# Designing a minibinder for a restriction modification specificity protein

The target is a restriction modification system DNA specificity domain-containing protein from Bacteroidota.

Target sequence: MKTTINKNQNIPPIRFPEFTGEWEKKKLGEVATNKSGKYNPEKESSSVKCIELEHLSSETGQLIGYIDGKKSGSIKNTFEKGDVLFGKLRPYLKKYLLAPFDGVCSSEIWVLKGMKISNDFLYRIVQTDRFIDLANQSSGSKMPRADWNVIEKGVFSFPSLPEQTKIASFLTAVDEKIQALKQKEKRAGAIQKRGDAEDILSAP

Starting binder sequence: MSKKEKKELIKEQLELWKEYKEAFEEILKSKNHSSEFELLIDSLKNFVNKIPDPEVKKIIKKDANKLIKKLKKKL

This is the structural model for those sequences.
């Protein structure tokens, strides 16, 4: 069987030829859980990284900060590196993260784990329109919150674990390249704004 | 940003789209279907939304919409 990987591409193919089986339909609650441990800052003596909702950038999957969880006054959820964080408060904001370290997070953030699926693949599922639509259907107030009882009954399609890994790796490689381009654009934009100001000041 | 720096960033964004699109086009050649396409269609939309330059984003969106239509026909 030939690989379809192009030598000149930095991005692997999404579907490798060796994966030919049909994807299996399952309810999300059969393969993933939102159960997590708790952290009580009044009982704990050590510092811990704490992610709040404002530290999750909307729609990007990016972490923009964290605080010391010992200084927080409320019970937090615990997470490990590689867990999927999803902001259940106002789910239309699309706040999600593949955890880059161990830590704790706001009670408004679910810590999702795959039970029979890859966390890296679950991270892609929470970004789908279907997942977000289910999360929004469970809202009913000015401060809408996703309801796991609704989401866990949602039907999704799943390939084998090896295929999940390859799909997730492909999408991660794309995200990293986009992030690098955004950083280049931010630096170039700062230089351009400076140059424009100098041109304006030097005009007669 | 100089005109040269702007052109280079535009080129890099278009080259990234070409590489990403080629990966999806390999799927279109496959006779294997179909359920993965919903996730992949959403990933295309997310990619387009993340493109920094607004004019490049418009160009890529048109091309991505054509690819999405092809993927949906295989569903």
């Amino acid at each position: 069987m030939k690989t379809t990987i192009n030598k000149n591409q930095n991005i692997p193919p999404i579907r490798f030829p060796e994966f030919t089986g049909e994807w299996e339909k399952k309810k999300l609650g059969e393969v993933a859980t939102n159960k997590s441990g708790k952290y009580n800052p009044e009982k704990e003596s050590s510092s811990v990284k704490c992610i709040e909702l404002e530290h999750l950038s909307s729609e990007t999957g990016q972490l923009i900060g964290y605080i010391d969880g010992k200084k927080s006054g409320s019970i937090k959820n615990t997470f490990e590196k590689g867990d999927v964080l999803f902001g259940k408060l106002r789910p239309y904001l699309k706040k999600y993260l593949l955890a880059p370290f161990d830590g704790v997070c706001s009670s408004e953030i679910w810590v999702l784990k795959g039970m029979k699926i890859s966390n890296d693949f679950l991270y892609r599922i929470v970004q789908t329109d279907r997942f977000i639509d289910l999360a929004n259907q469970s809202s009913g107030s000015k401060m809408p919150r996703a309801d796991w009882n609704v989401i866990e009954k949602g039907v999704f399609s799943f390939p084998s674990l090896p295929e999940q890994t390859k799909i997730a790796s492909f999408l991660t490689a794309v995200d990293e390249k986009i992030q690098a381009l955004k950083q280049k654009e931010k630096r170039a934009g700062a230089i351009q704004k400076r140059g424009d100001a100098e041109d304006i000041l030097s005009a007669p | 940003m100089s005109k040269k720096e702007k052109k280079e960033l535009i080129k890099e964004q278009l080259e990234l789209w070409k590489e990403y699109k080629e990966a999806f086009e390999e799927i279109l050649k496959s006779k294997n279907h179909s359920s993965e396409f919903e996730l992949l269609i959403d990933s295309l939309k997310n990619f387009v939304n993340k493109i920094p330059d607004p004019e490049v984003k418009k160009i890529i969106k048109k091309d991505a919409n054509k690819l999405i239509k092809k993927l949906k026909k295989k569903l």

Every structure and binding outcome here comes from computation rather than experiment.

## The binder's two main helices

Against the target, the M1K, E12D, L39R design is predicted to perform far worse than the starting binder, which remains the running best. Previously, Met1 touched target Ala188, Glu12 formed a salt bridge with target Lys184, and Leu39 packed against target Phe121. The variant has no reliable pose, so its contacts cannot explain the loss.

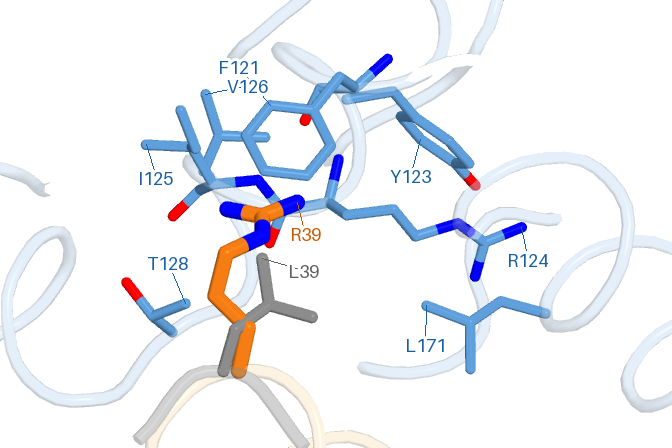
L39R near target Phe121 and Arg124, with the variant overlaid on the earlier pose (old side chain gray, new orange, target residues blue). Throughout, dashed lines are the polar contacts of just the one model drawn; the text follows the consensus of the predictions, so the two can differ.

Taken together, E22I and K50T appear to disfavor predicted binding strongly. Position 22 makes no lasting contact either way. On helix 2, Thr50 still touches target Ile178 but loses the lysine's salt bridge to target Asp175, possibly because it is too short to find another polar partner.

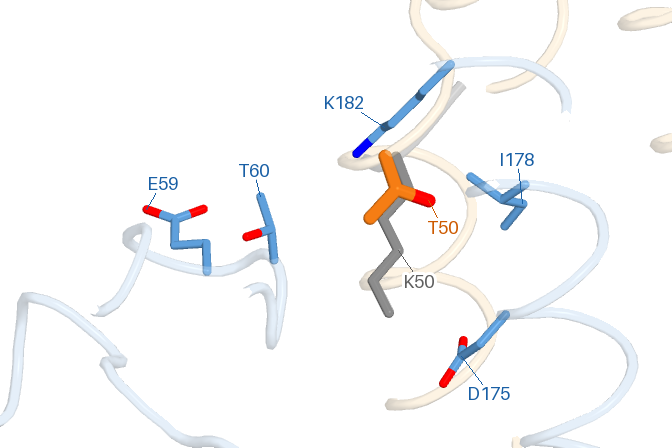
K50T near target Asp175 and Ile178.

Under H33Q and K50Q, the interface is expected to become stronger, and this design becomes the running best. Loop residue 33 still touches target Glu22. Gln50 also gives up the salt bridge, but in a shifted pose it hydrogen-bonds to target Gln179 and Lys182. Polar reach may therefore matter more here than charge.

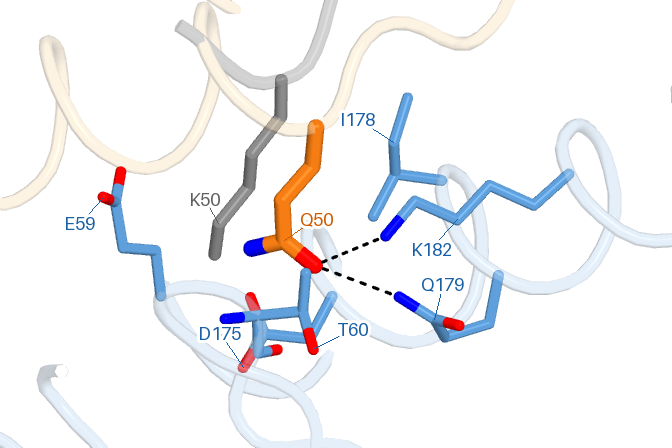
K50Q near target Asp175, Gln179 and Lys182.

With E36D and L39E, the resulting binder is predicted to be far looser than the running best. The pose shifts, the shorter Asp36 loses a hydrogen bond to target Trp23, and Glu39 leaves target Phe121 for Thr128. A carboxylate probably suits this aromatic patch poorly.

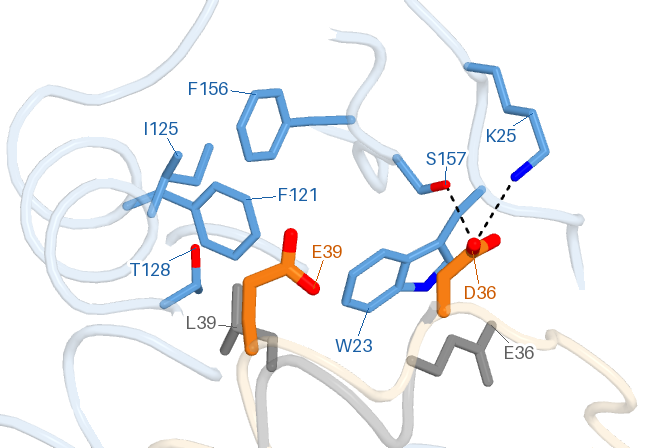
L39E and E36D near target Trp23, Phe121 and Thr128.

## Helix 1 and its neighbors

Against the target, the L9Q, Q13Y, E55R design performs worse than the running best in the prediction. Tyr13 gains packing on target Leu181 and a hydrogen bond to Glu185. However, Gln9 loses target Lys184, Arg55 loses target Arg194, and the shifted pose breaks Gln50's bond to target Lys182. These losses may outweigh the gains.

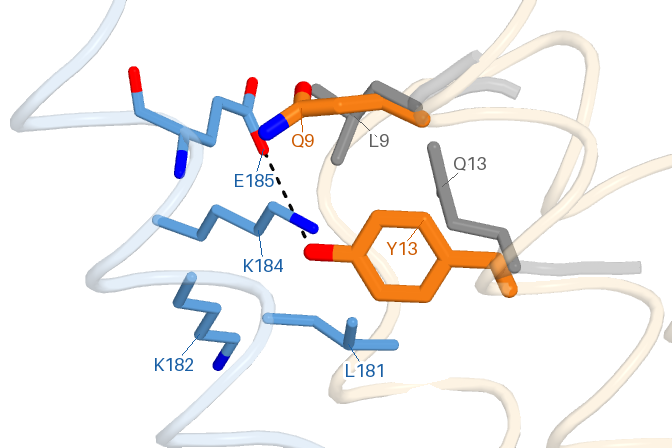
L9Q and Q13Y near target Leu181, Lys184 and Glu185, with the old binder overlaid on the new pose.

As a set, Q13H, Y20I and D42A appear to favor predicted binding, and all are carried forward. His13 rests against target Leu181, which glutamine only grazed. Ile20 keeps target Val174 and exchanges Phe170 for Ile14, while binder Phe24 takes up Phe170. Ala42 meets target Gln127, sacrificing a hydrogen bond to target Asp129 but removing a like charge beside it. In the shifted pose, binder Glu38 also pairs with target Arg130. Better nonpolar fit and less repulsion could both contribute.

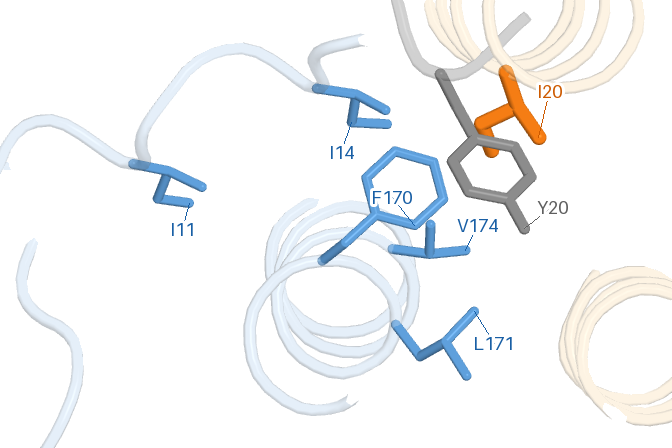
Y20I near target Ile14, Phe170 and Val174.

Under L16R, I20M and L39Y, the modelled interface becomes far weaker. Arg16 loses packing on target Lys177 and Ile178 and brings a positive charge near that lysine. Met20 loses target Ile14. Tyr39 extends to target Ile125 and Thr128, but these added contacts do not rescue the design.

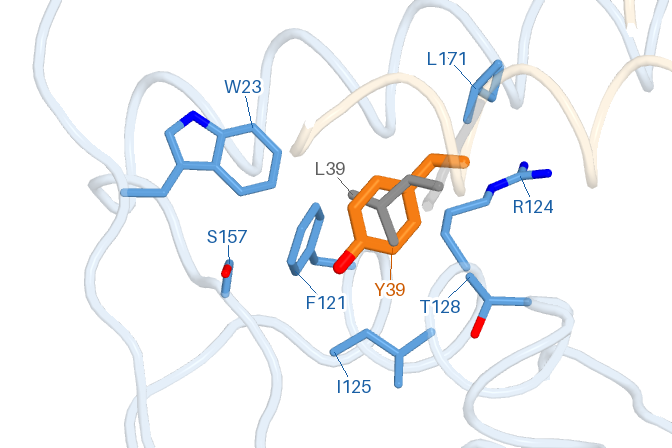
L39Y near target Phe121, Ile125 and Thr128.

## Helix 2 and its flanking loops

The design carrying E36L and P52T is predicted to bind more tightly, and it becomes the running best. Leu36 keeps target Trp23 and adds Ile167, a nonpolar pair that plausibly suits leucine better than an acid. Loop residue Thr52 retains target Glu185 but loses Lys182, while binder Gln50 gains hydrogen bonds to target Asp175 and Lys182.

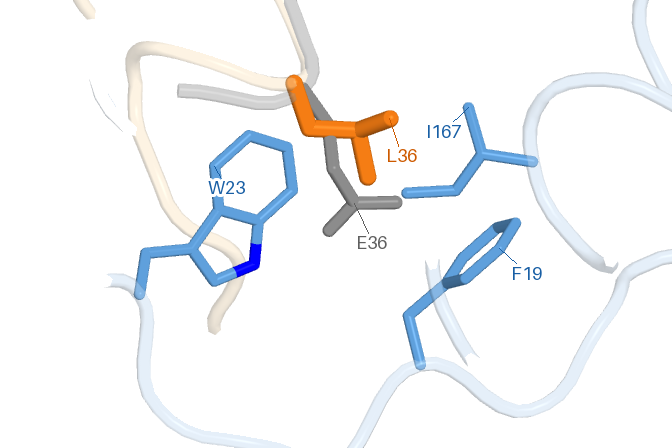
E36L near target Trp23 and Ile167.

Against the target, the L39I, V56A design is computed to perform on a par with the running best, which stays in place. Like leucine, Ile39 contacts target Phe121 and Arg124, consistent with their similar size and chemistry. Position 56, on helix 3, has no persistent target contact.

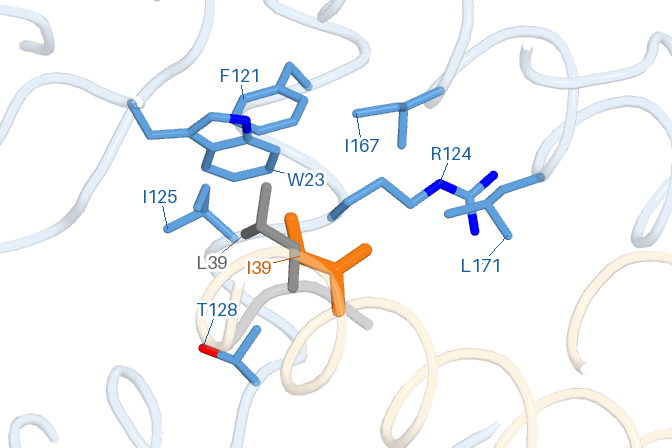
L39I near target Phe121 and Arg124.

Taken together, L39I and N46V appear binding-neutral in the prediction. The pose shifts, and Ile39 holds target Phe121 while trading Arg124 for Trp23. Val46 preserves packing on target Thr60 and Tyr96 but cannot make asparagine's hydrogen bonds to Tyr96 and Gln127, suggesting that these are dispensable here.

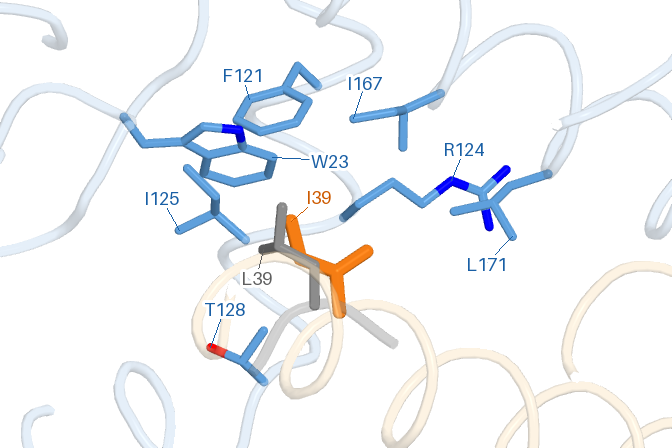
L39I near target Trp23 and Phe121.

Under E5Q, L39I and S43G, the interface is expected to become neither stronger nor weaker. Ile39 again lies against target Trp23 and Phe121. Gln5 only brushes target Ala188 and Gln192, and position 43 grazes target Leu171 as either serine or glycine, so little seems at stake at those positions.

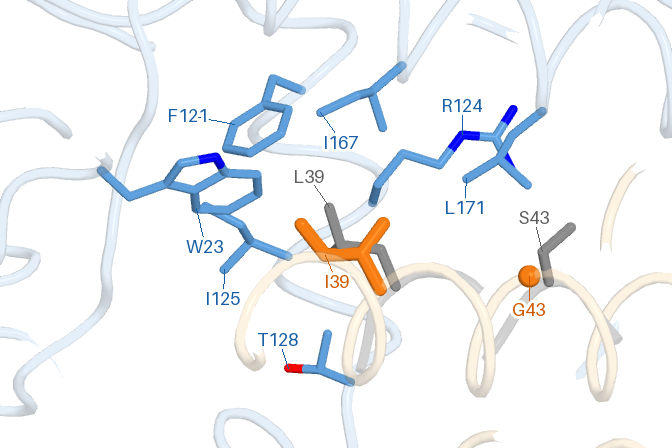
L39I and S43G near target Phe121 and Leu171.

With I27V and L39I, the binder is predicted to be about as tight as the running best. On helix 1, the smaller Val27 keeps target Phe16 and swaps Phe170 for Ile14, while Ile39 retains target Phe121. One nonpolar contact apparently substitutes for another.

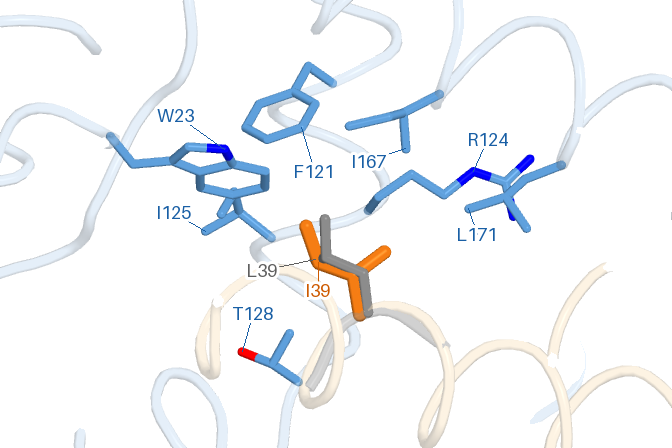
L39I near target Phe121 and Ile125.

Against the target, the F24I, N49F, T52I design is predicted to perform worse than the running best. The pose shifts, and Ile24 hardly reaches target Phe170 and loses Val174. Phe49 touches target Glu59 and Thr60 but forfeits asparagine's hydrogen bonds to Glu59. Ile52 adds target Lys186. Lost aromatic packing or lost polar pairing could account for the decline.

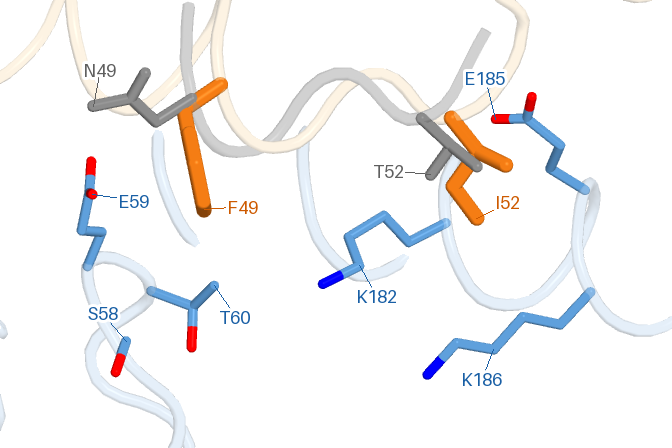
N49F and T52I near target Glu59, Glu185 and Lys186.

## The interface rim

As a pair, S34K and L39I appear to leave predicted binding about the same. Neither serine nor lysine at position 34 engages the target steadily, and Ile39 preserves the contacts with target Phe121 and Arg124.

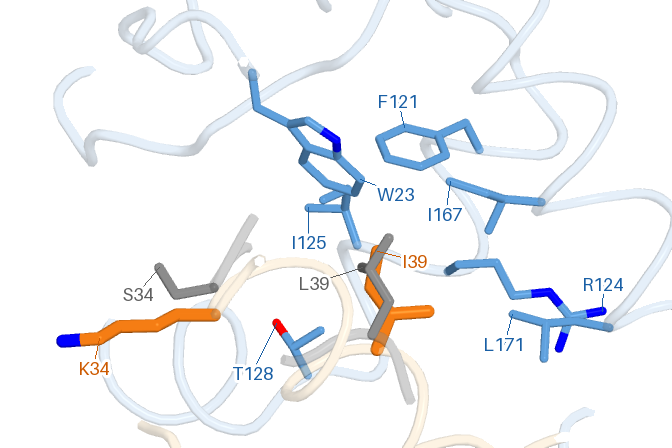
L39I and S34K, with target Trp23, Phe121 and Arg124.

Under L9A, E26A and S35D, the modelled interface keeps roughly its strength. Ala9 nearly loses target Glu185, and Ala26 lets go of target Phe16. Asp35 keeps serine's hydrogen bond to target Ser157 and adds a salt bridge to Arg130. These effects may cancel, or each may be small.

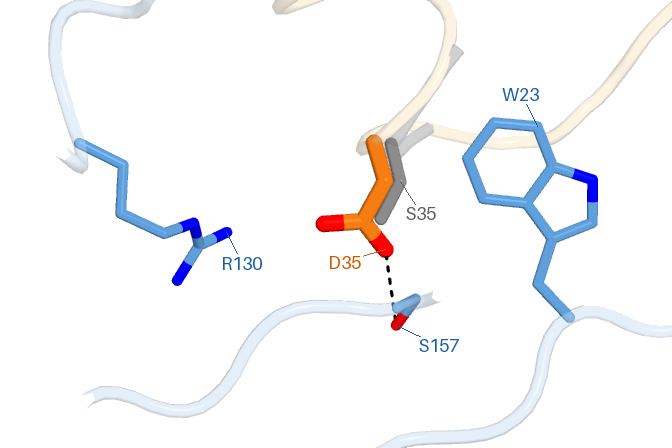
S35D near target Arg130 and Ser157.

The design with E26S and E38D is expected to bind about as tightly as the running best. Ser26 loses target Phe16, and the shorter Asp38 touches target Thr128 instead of pairing with Arg130. That salt bridge therefore seems inessential.

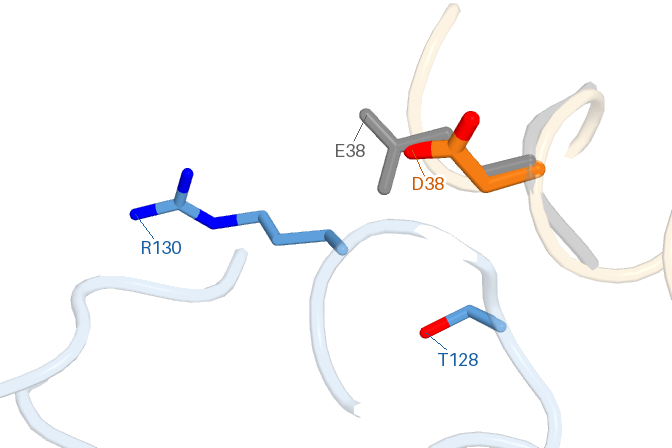
E38D near target Thr128 and Arg130.

## What the target wants from a binder

The best design overall carries Q13H, Y20I, H33Q, E36L, D42A, K50Q and P52T. It has a confidently modelled interface and is predicted to bind far better than the starting binder.

Final sequence: MSKKEKKELIKEHLELWKEIKEAFEEILKSKNQSSLFELLIASLKNFVNQITDPEVKKIIKKDANKLIKKLKKKL

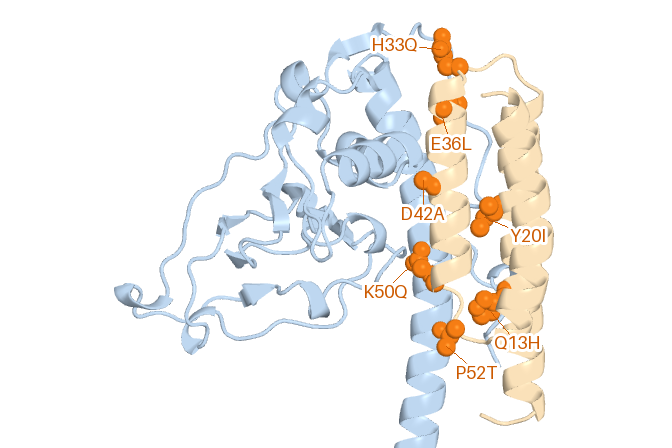
The final complex, with the target pale blue, the binder pale orange and side chains that differ from the start as orange spheres.

Because replacements came in groups, individual preferences are inferences. The predictions favor nonpolar side chains along the target helix running from Phe170 to Leu181: binder Leu16, Ile20, an aromatic Phe24, and isoleucine or valine at 27. On helix 2, they favor Leu36 against target Trp23 and Ile167, leucine or isoleucine at 39 against target Phe121, and a small, uncharged residue at 42.

Polar partners are favored beside this core: binder Asn49 for target Glu59, and Gln50 for target Asp175, Gln179 and Lys182. Binder positions 5, 26, 34, 38, 43 and 56 seem tolerant. The predictions argue against charge at 16, charged or bulky aromatic residues at 39, aspartate at 36, threonine at 50, and loss of the ring at 24.